The starting design is a 119-residue nanobody for which no reliable placement is predicted on its target, DNA damage-inducible protein I from Morganellaceae. All structures and outcomes described here are computed, and none has been measured in an experiment.

Target sequence: MLRIEILFDKNALQKPTDVMLHALEAEIQRKLSPQYPDMVTRVAFSSSQRINISGTKLTQDKARIEEILEEIWQDDGWLPEQNLED

Starting design: QLQLVESGGGLVQPGGSLRLSCEASGFTSSIYYAYWYRQAPGKQRELVAFIAPGSIIGYADSVKGRFTISRDNAKNTVYLQMNSLRPEDTAIYYCAKLPLDSPSGDKYWGKGTPVTVSS

Predicted complex (target, then binder):
């Protein structure tokens, strides 16, 4: 079962908005759930920062997932408004 | 061996500009958080800017509008463009990265590059 976890520091002075986090999670699900329909994502604030990809056994699967995530990162057309509030 | 090396610091007059670079070696993925911190003498290290996966970017209020973080993954390099520099920006600037699947969740740190803004 594919698991993707992206955690932002909840105590940071500058951090993404909840809307940005939900949009990121939705885009990850949209791009990956056709191949990994039971995948689990967590894009949230936490006391520690983290980015992990787990639950795949094949090296080429992880490499392909990383490519898709990088495509999401480079195409910001899915982000609503990148506006970091105080 | 995972290493971060900052460059581009120096002495500059108020109102001037500097571009800091953070070149990474040994990292195998373009998926990471990258940060610029600074520490002035006698003060706590403070976050200046970050760039997260998805080009999610944040700035400290004190530098917003004057500093720009960016990255060039082909060169494995993160930048901090600092414009309209003020004496209050004087500090040692540190690059940090949190790579994909970091075993302990710890950041890797550079050794810092000093920036002095003075007449």
């Amino acid at each position: 079962m594919l698991r993707i976890e992206i955690l932002f520091d909840k105590n940071a002075l500058q951090k993404p908005t909840d809307v940005m986090l939900h949009a990121l999670e939705a885009e990850i699900q949209r791009k990956l759930s056709p191949q990994y329909p039971d995948m689990v994502t967590r894009v949230a604030f936490s006391s520690s920062q983290r980015i992990n990809i787990s639950g795949t056994k094949l090296t080429q699967d992880k490499a392909r997932i990383e490519e898709i995530l990088e495509e999401i990162w480079q195409d910001d057309g899915w982000l609503p408004e990148q506006n970091l509030e105080d | 061996q995972l290493q971060l090396v900052e460059s581009g610091g120096g002495l500059v007059q108020p109102g001037g500009s500097l571009r800091l670079s953070c070149e990474a070696s040994g990292f195998t993925s373009s998926i990471y958080y990258a940060y610029w911190y600074r520490q002035a003498p006698g003060k706590q290290r403070e976050l200046v800017a970050f760039i997260a996966p998805g080009s999610i970017i944040g700035y400290a209020d004190s530098v917003k509008g004057r500093f720009t973080i960016s990255r060039d993954n082909a060169k494995n390099t993160v930048y901090l463009q600092m414009n309209s520099l003020r004496p209050e920006d004087t500090a040692i600037y540190y690059c940090a990265k949190l790579p994909l699947d970091s075993p302990s969740g710890d950041k890797y740190w550079g050794k810092g590059t000093p920036v002095t803004v003075s007449s």

Numbering runs sequentially along each chain rather than by an antibody scheme. Each round mutates the incumbent, the best binder so far, and only mutations that improve on it are carried forward.

Round 1 changes Gly54 to Asp in CDR2, where the glycine has no assignable contacts. The mutation is expected to hurt. The variant also lacks a dependable pose, so contacts offer no explanation.

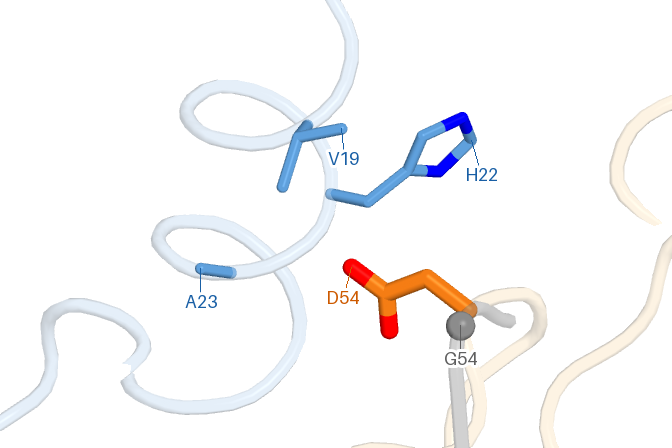
Gly54 to Asp, with the old residue in gray, the new in orange, and target Val19, His22 and Ala23 in blue. These views use one predicted model apiece and draw its polar contacts as dashes; the text counts only contacts that most of the models share.

Round 2 changes Tyr33 to Phe in CDR1, again with no established contacts. Predicted binding is stronger, and the variant becomes the incumbent. A defined pose emerges, with Phe33 against target Ile6, Phe8 and Ile51. This hydrophobic patch of strand residues probably favors a ring with no hydroxyl to bury.

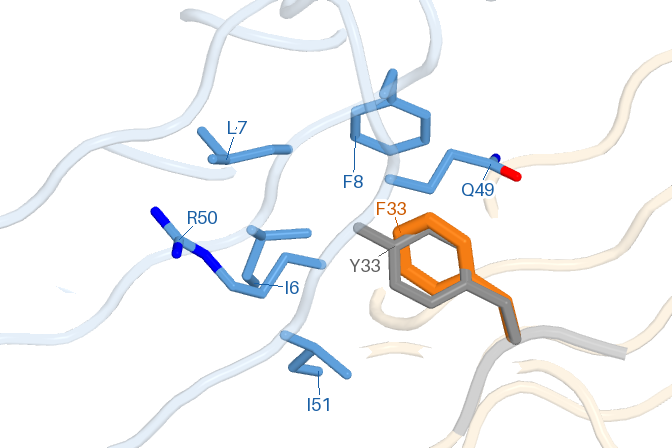
Tyr33 to Phe, with target Ile6, Phe8 and Ile51.

Round 3 changes Asp101 to Pro in CDR3. The aspartate pairs backbone to backbone with target Ile51, hydrogen-bonds to Asn52 and the Ile53 backbone, and forms a salt bridge with Lys62. The result is a predicted loss, and the pose becomes uncertain. Proline, lacking both an amide hydrogen and a polar side chain, probably cannot sustain this network.

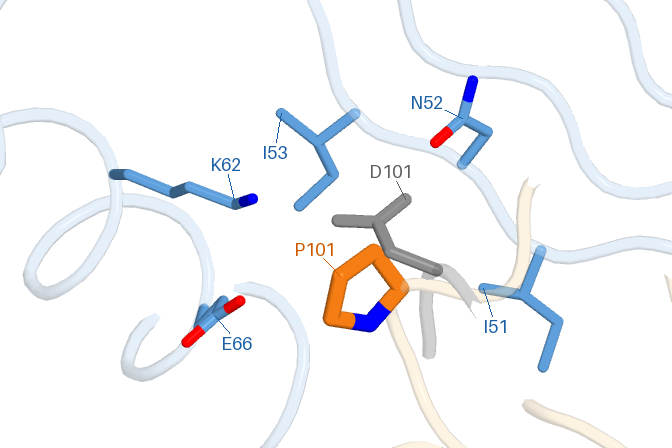
Asp101 to Pro, with target Ile51, Asn52, Ile53 and Lys62.

Round 4 combines Ala52 to Phe, Gly54 to Pro and Asp101 to Asn. Ala52 touches target Phe8, Gly54 grazes the surface around target Trp73, and Asp101 holds the network just described. Predicted binding is essentially unchanged, so the incumbent stays. Phe52 reaches target Ile6, Phe8, Leu24 and Trp73, while Pro54 meets Asp76, Trp78 and Leu79. Asn101 keeps the bonds to the target backbone without the salt bridge, and binder Ser30, Pro53 and Ser55 lose contacts. Gains and losses may cancel.

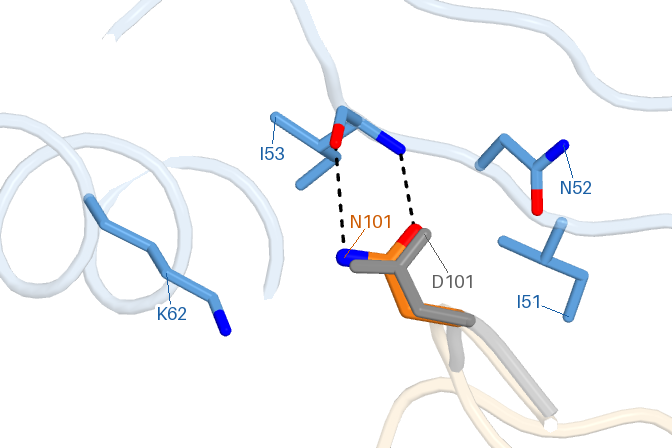
Asp101 to Asn, with target Ile51, Asn52, Ile53 and Lys62.

Round 5 changes Ile31 to Tyr, where CDR1 rests on target Ile51 and Leu69. This is predicted to diminish binding sharply. No credible pose remains, perhaps because the ring is too bulky for the space between strand and helix.

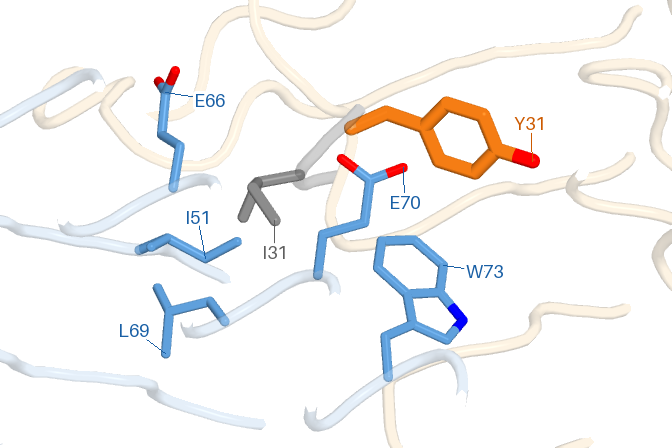
Ile31 to Tyr, with target Ile51, Leu69 and Trp73.

Round 6 joins Ile31 to Trp, Leu98 to Asn and Asp101 to Ala. Leu98 lies against target Gln49, and the other two hold their earlier contacts. Predicted binding is far weaker, with no settled placement. Crowding at position 31 and lost polar bonds at 101 are plausible causes, but cannot be separated.

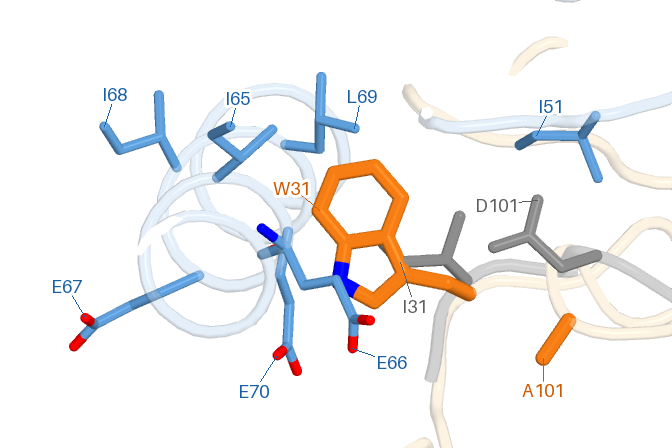
Ile31 to Trp and Asp101 to Ala, overlaid on the earlier pose, with target Ile51, Glu66 and Leu69.

Round 7 changes Gly58 to Asp, at a CDR2 position that only brushes target Gln14. A large predicted gain makes this the incumbent. Asp58 lies against target Leu13 and Lys15 and hydrogen-bonds to the backbone of Gln14 and Lys15, probably anchoring a loop that glycine could scarcely reach. Elsewhere, binder Tyr32, Leu47 and Pro53 gain contacts with target Trp73, Leu13 and Leu24 respectively, while some other packing is lost.

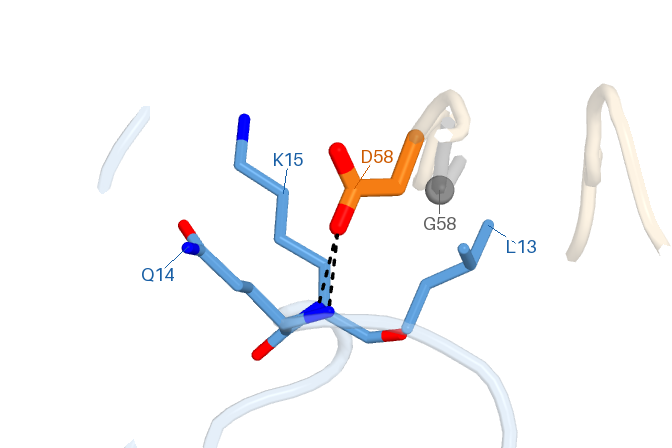
Gly58 to Asp, with target Leu13, Gln14 and Lys15.

Round 8 changes Phe33 to Lys, replacing a ring now seated among target Ile6, Phe8, Ile51 and Trp73. The variant is expected to be a much weaker binder and cannot be placed reliably. Burying a charge in this nonpolar patch is probably costly.

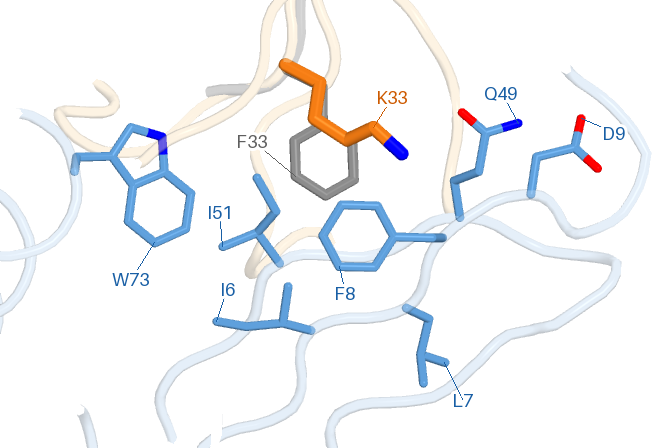
Phe33 to Lys, overlaid on the earlier pose, with target Ile6, Phe8, Ile51 and Trp73.

Round 9 combines Ile31 to Val, Tyr35 to Thr and Asp58 to Phe. Ile31 now touches target Glu66, Leu69, Glu70 and Trp73, Tyr35 hydrogen-bonds to target Gln49, and Asp58 grips the loop. Together they are expected to hurt. Val31 no longer reaches Glu66, Thr35 has no lasting partner, and Phe58 lies on target Gln14, Lys15 and Pro16 without the aspartate's hydrogen bonds. The lost polar bonds may be responsible, though no mutation is isolated.

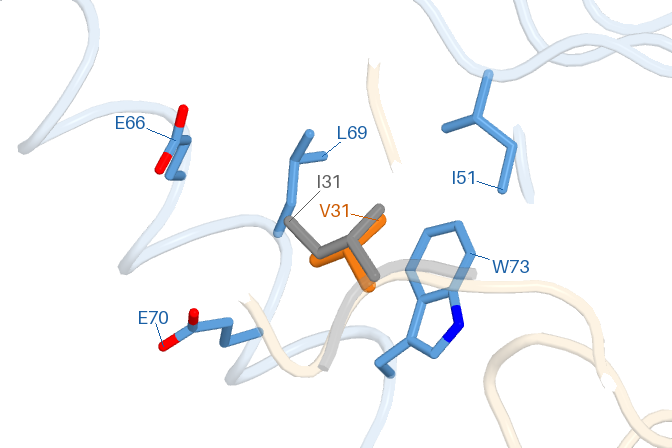
Ile31 to Val, with target Glu66, Leu69, Glu70 and Trp73.

Round 10 introduces Tyr32 to Ile, Leu98 to Ser and Lys107 to Gln. The Tyr32 backbone bonds to target Trp73, Leu98 contacts target Gln49 and Arg50, and Lys107 skims Gln49. The predicted loss is large, and the pose is unresolved. Removing the leucine's packing may contribute, but the cause cannot be assigned.

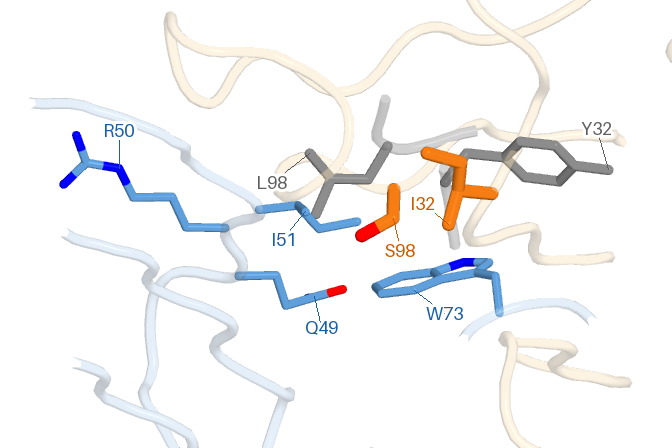
Tyr32 to Ile and Leu98 to Ser, overlaid on the earlier pose, with target Gln49, Arg50 and Trp73.

Round 11 combines Phe33 to Tyr, Leu98 to Gln and Leu100 to Asp. The first two sit as before, and Leu100 covers target Ile51, Asn52, Ile53 and Glu66. Predicted binding is much weaker, with no trustworthy pose. Each mutation makes a nonpolar side chain more polar, and Asp100 might also be repelled by target Glu66.

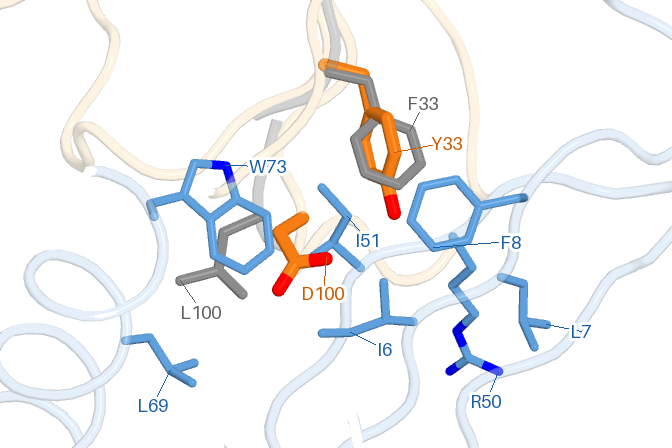
Phe33 to Tyr and Leu100 to Asp, overlaid on the earlier pose, with target Ile6, Phe8 and Ile51.

Round 12 changes Ser29 to Phe, where the serine hydrogen-bonds to target Glu70. This is expected to hurt badly, and the nanobody has no clear placement. A large ring without a hydroxyl probably suits this acidic stretch of helix poorly.

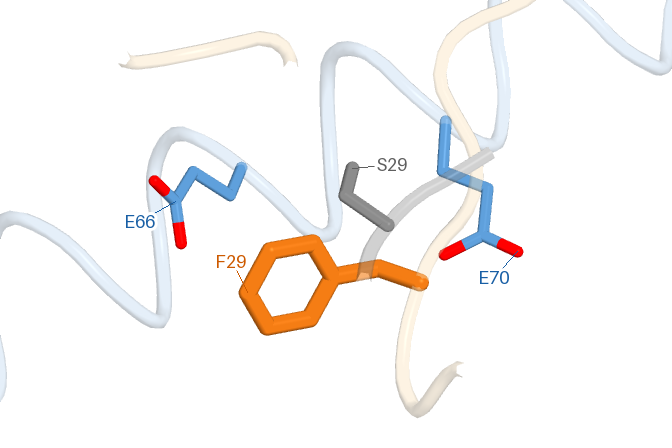
Ser29 to Phe, with target Glu66 and Glu70.

Round 13 changes Phe50 to Asn, replacing a CDR2 ring that leans on target Phe8. A steep predicted loss follows. Asn50 makes no persistent contact, and although binder Ile31 and Ala52 gain packing, the contacts that Tyr32, Leu47 and Pro53 acquired in round 7 disappear. The ring may therefore help seat the wider interface.

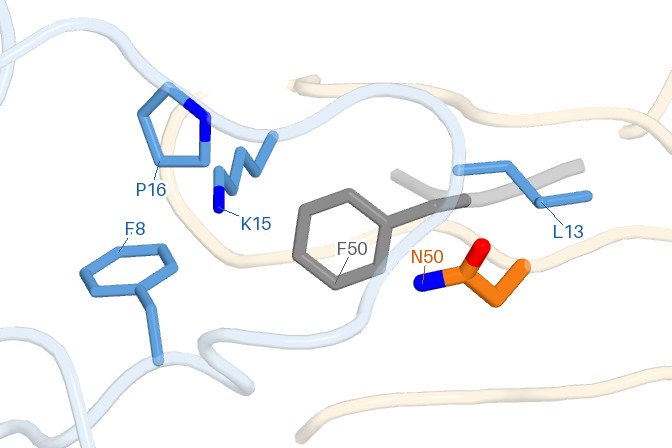
Phe50 to Asn, with target Phe8, Leu13, Lys15 and Pro16.

Round 14 groups Ser30 to Phe, Tyr32 to Pro and Ile56 to Tyr. Ser30 lightly touches target Glu70, Trp73 and Gln74, Tyr32 bonds to Trp73, and Ile56 sits against target Pro16, Met20 and Leu79. The set is predicted to diminish binding greatly, leaving no convincing pose. Proline could distort CDR1, or either new ring could crowd the target.

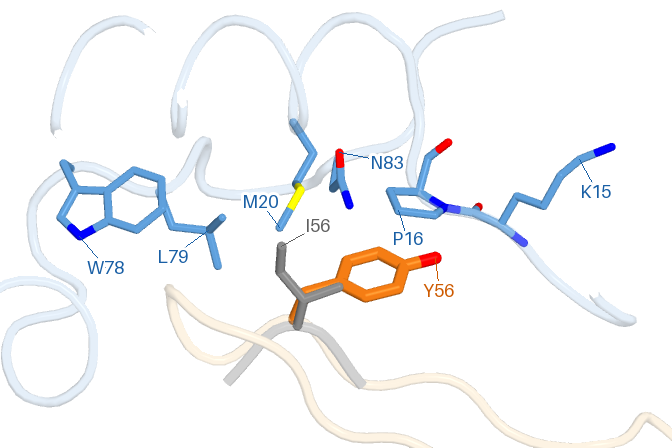
Ile56 to Tyr, with target Pro16, Met20 and Leu79.

Round 15 combines Pro53 to Val, Leu100 to Val and Asp106 to Ala. Pro53 contacts target Leu24, Trp73 and Trp78, Leu100 lies along the target's Ile51 strand, and Asp106 has no stable partner. The combination is predicted to boost binding and becomes the incumbent. Val53 adds target Ile72 to the proline's contacts, Val100 retains only Ile51 and Ile53, and Ala106 remains unengaged. Better hydrophobic filling at 53 may outweigh binder Asp101 now lying near the like-charged target Glu66, but no single mutation can be credited.

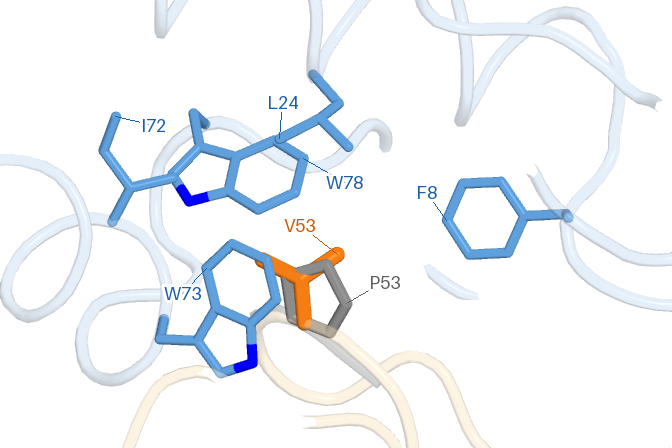
Pro53 to Val, with target Leu24, Ile72, Trp73 and Trp78.

Round 16 introduces Ser30 to Val, Ile31 to Leu and Gly54 to Val. Ser30 skirts the target helix on which Ile31 rests, and Gly54 now shares a backbone hydrogen bond with target Trp73. The variant is expected to be a far weaker binder. Val30 touches target Glu70 and Leu31 keeps the isoleucine's partners, but Val54 trades the backbone bond for contact with target Asp76. Binder Val53, Ser55 and Ile56 each lose packing despite some new contacts, suggesting a displaced CDR2.

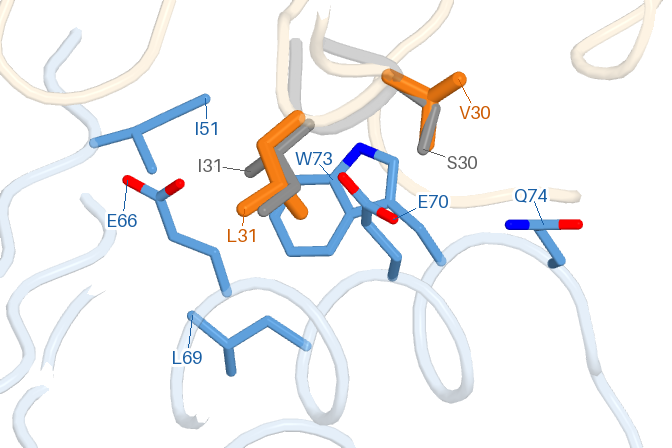
Ile31 to Leu and Ser30 to Val, with target Glu66, Leu69, Glu70 and Trp73.

Round 17 changes Ser55 to Arg, where the serine touches and hydrogen-bonds to target Asp76. Predicted binding is weaker. Arg55 forms a salt bridge with Asp76 and reaches target Leu79, while binder Asp61 and Lys64 gain hydrogen bonds to target Gln14. These apparently favorable contacts do not explain the result.

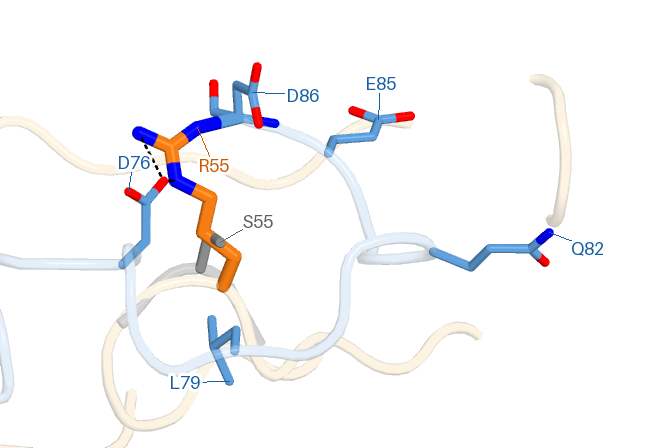
Ser55 to Arg, with target Asp76 and Leu79.

The best design overall is the incumbent from round 15, carrying Tyr33 to Phe, Pro53 to Val, Gly58 to Asp, Leu100 to Val and Asp106 to Ala. Its interface is modelled with confidence, and it is expected to be a far stronger binder than the starting design.

Final design: QLQLVESGGGLVQPGGSLRLSCEASGFTSSIYFAYWYRQAPGKQRELVAFIAVGSIIDYADSVKGRFTISRDNAKNTVYLQMNSLRPEDTAIYYCAKLPVDSPSGAKYWGKGTPVTVSS

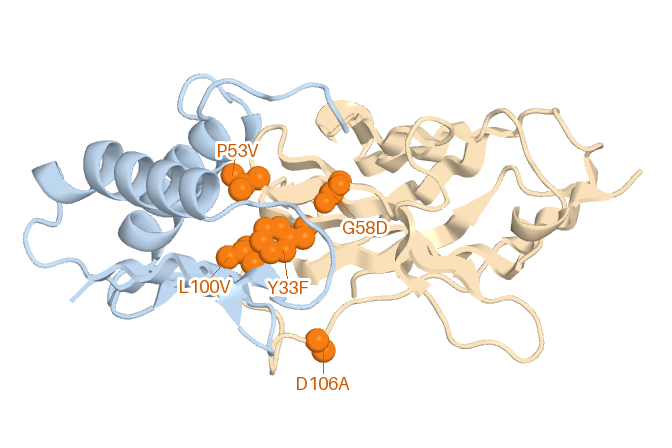
The final complex, with the target in pale blue, the binder in pale orange and the mutated side chains as orange spheres.

The predictions favor a binder that covers the target's hydrophobic surface with closely fitting nonpolar side chains. Binder Phe33 and Phe50 meet the patch around target Phe8, Val53 sits by target Trp73 and Trp78, and binder Ile31, Ile56, Leu98 and Val100 extend the packing. Around this core, they favor hydrogen bonds to the target backbone, from Asp58 to the Gln14 and Lys15 loop, from Gly54 to Trp73, and from Asp101, or possibly Asn, to the Ile51 strand. Small polar serines at binder positions 29 and 55 suit target Glu70 and Asp76. The predictions disfavor a hydroxyl or charge at binder position 33, aromatic bulk at 29 or 31, loss of the ring at 50, proline at 101, and arginine at 55, even though it adds a salt bridge.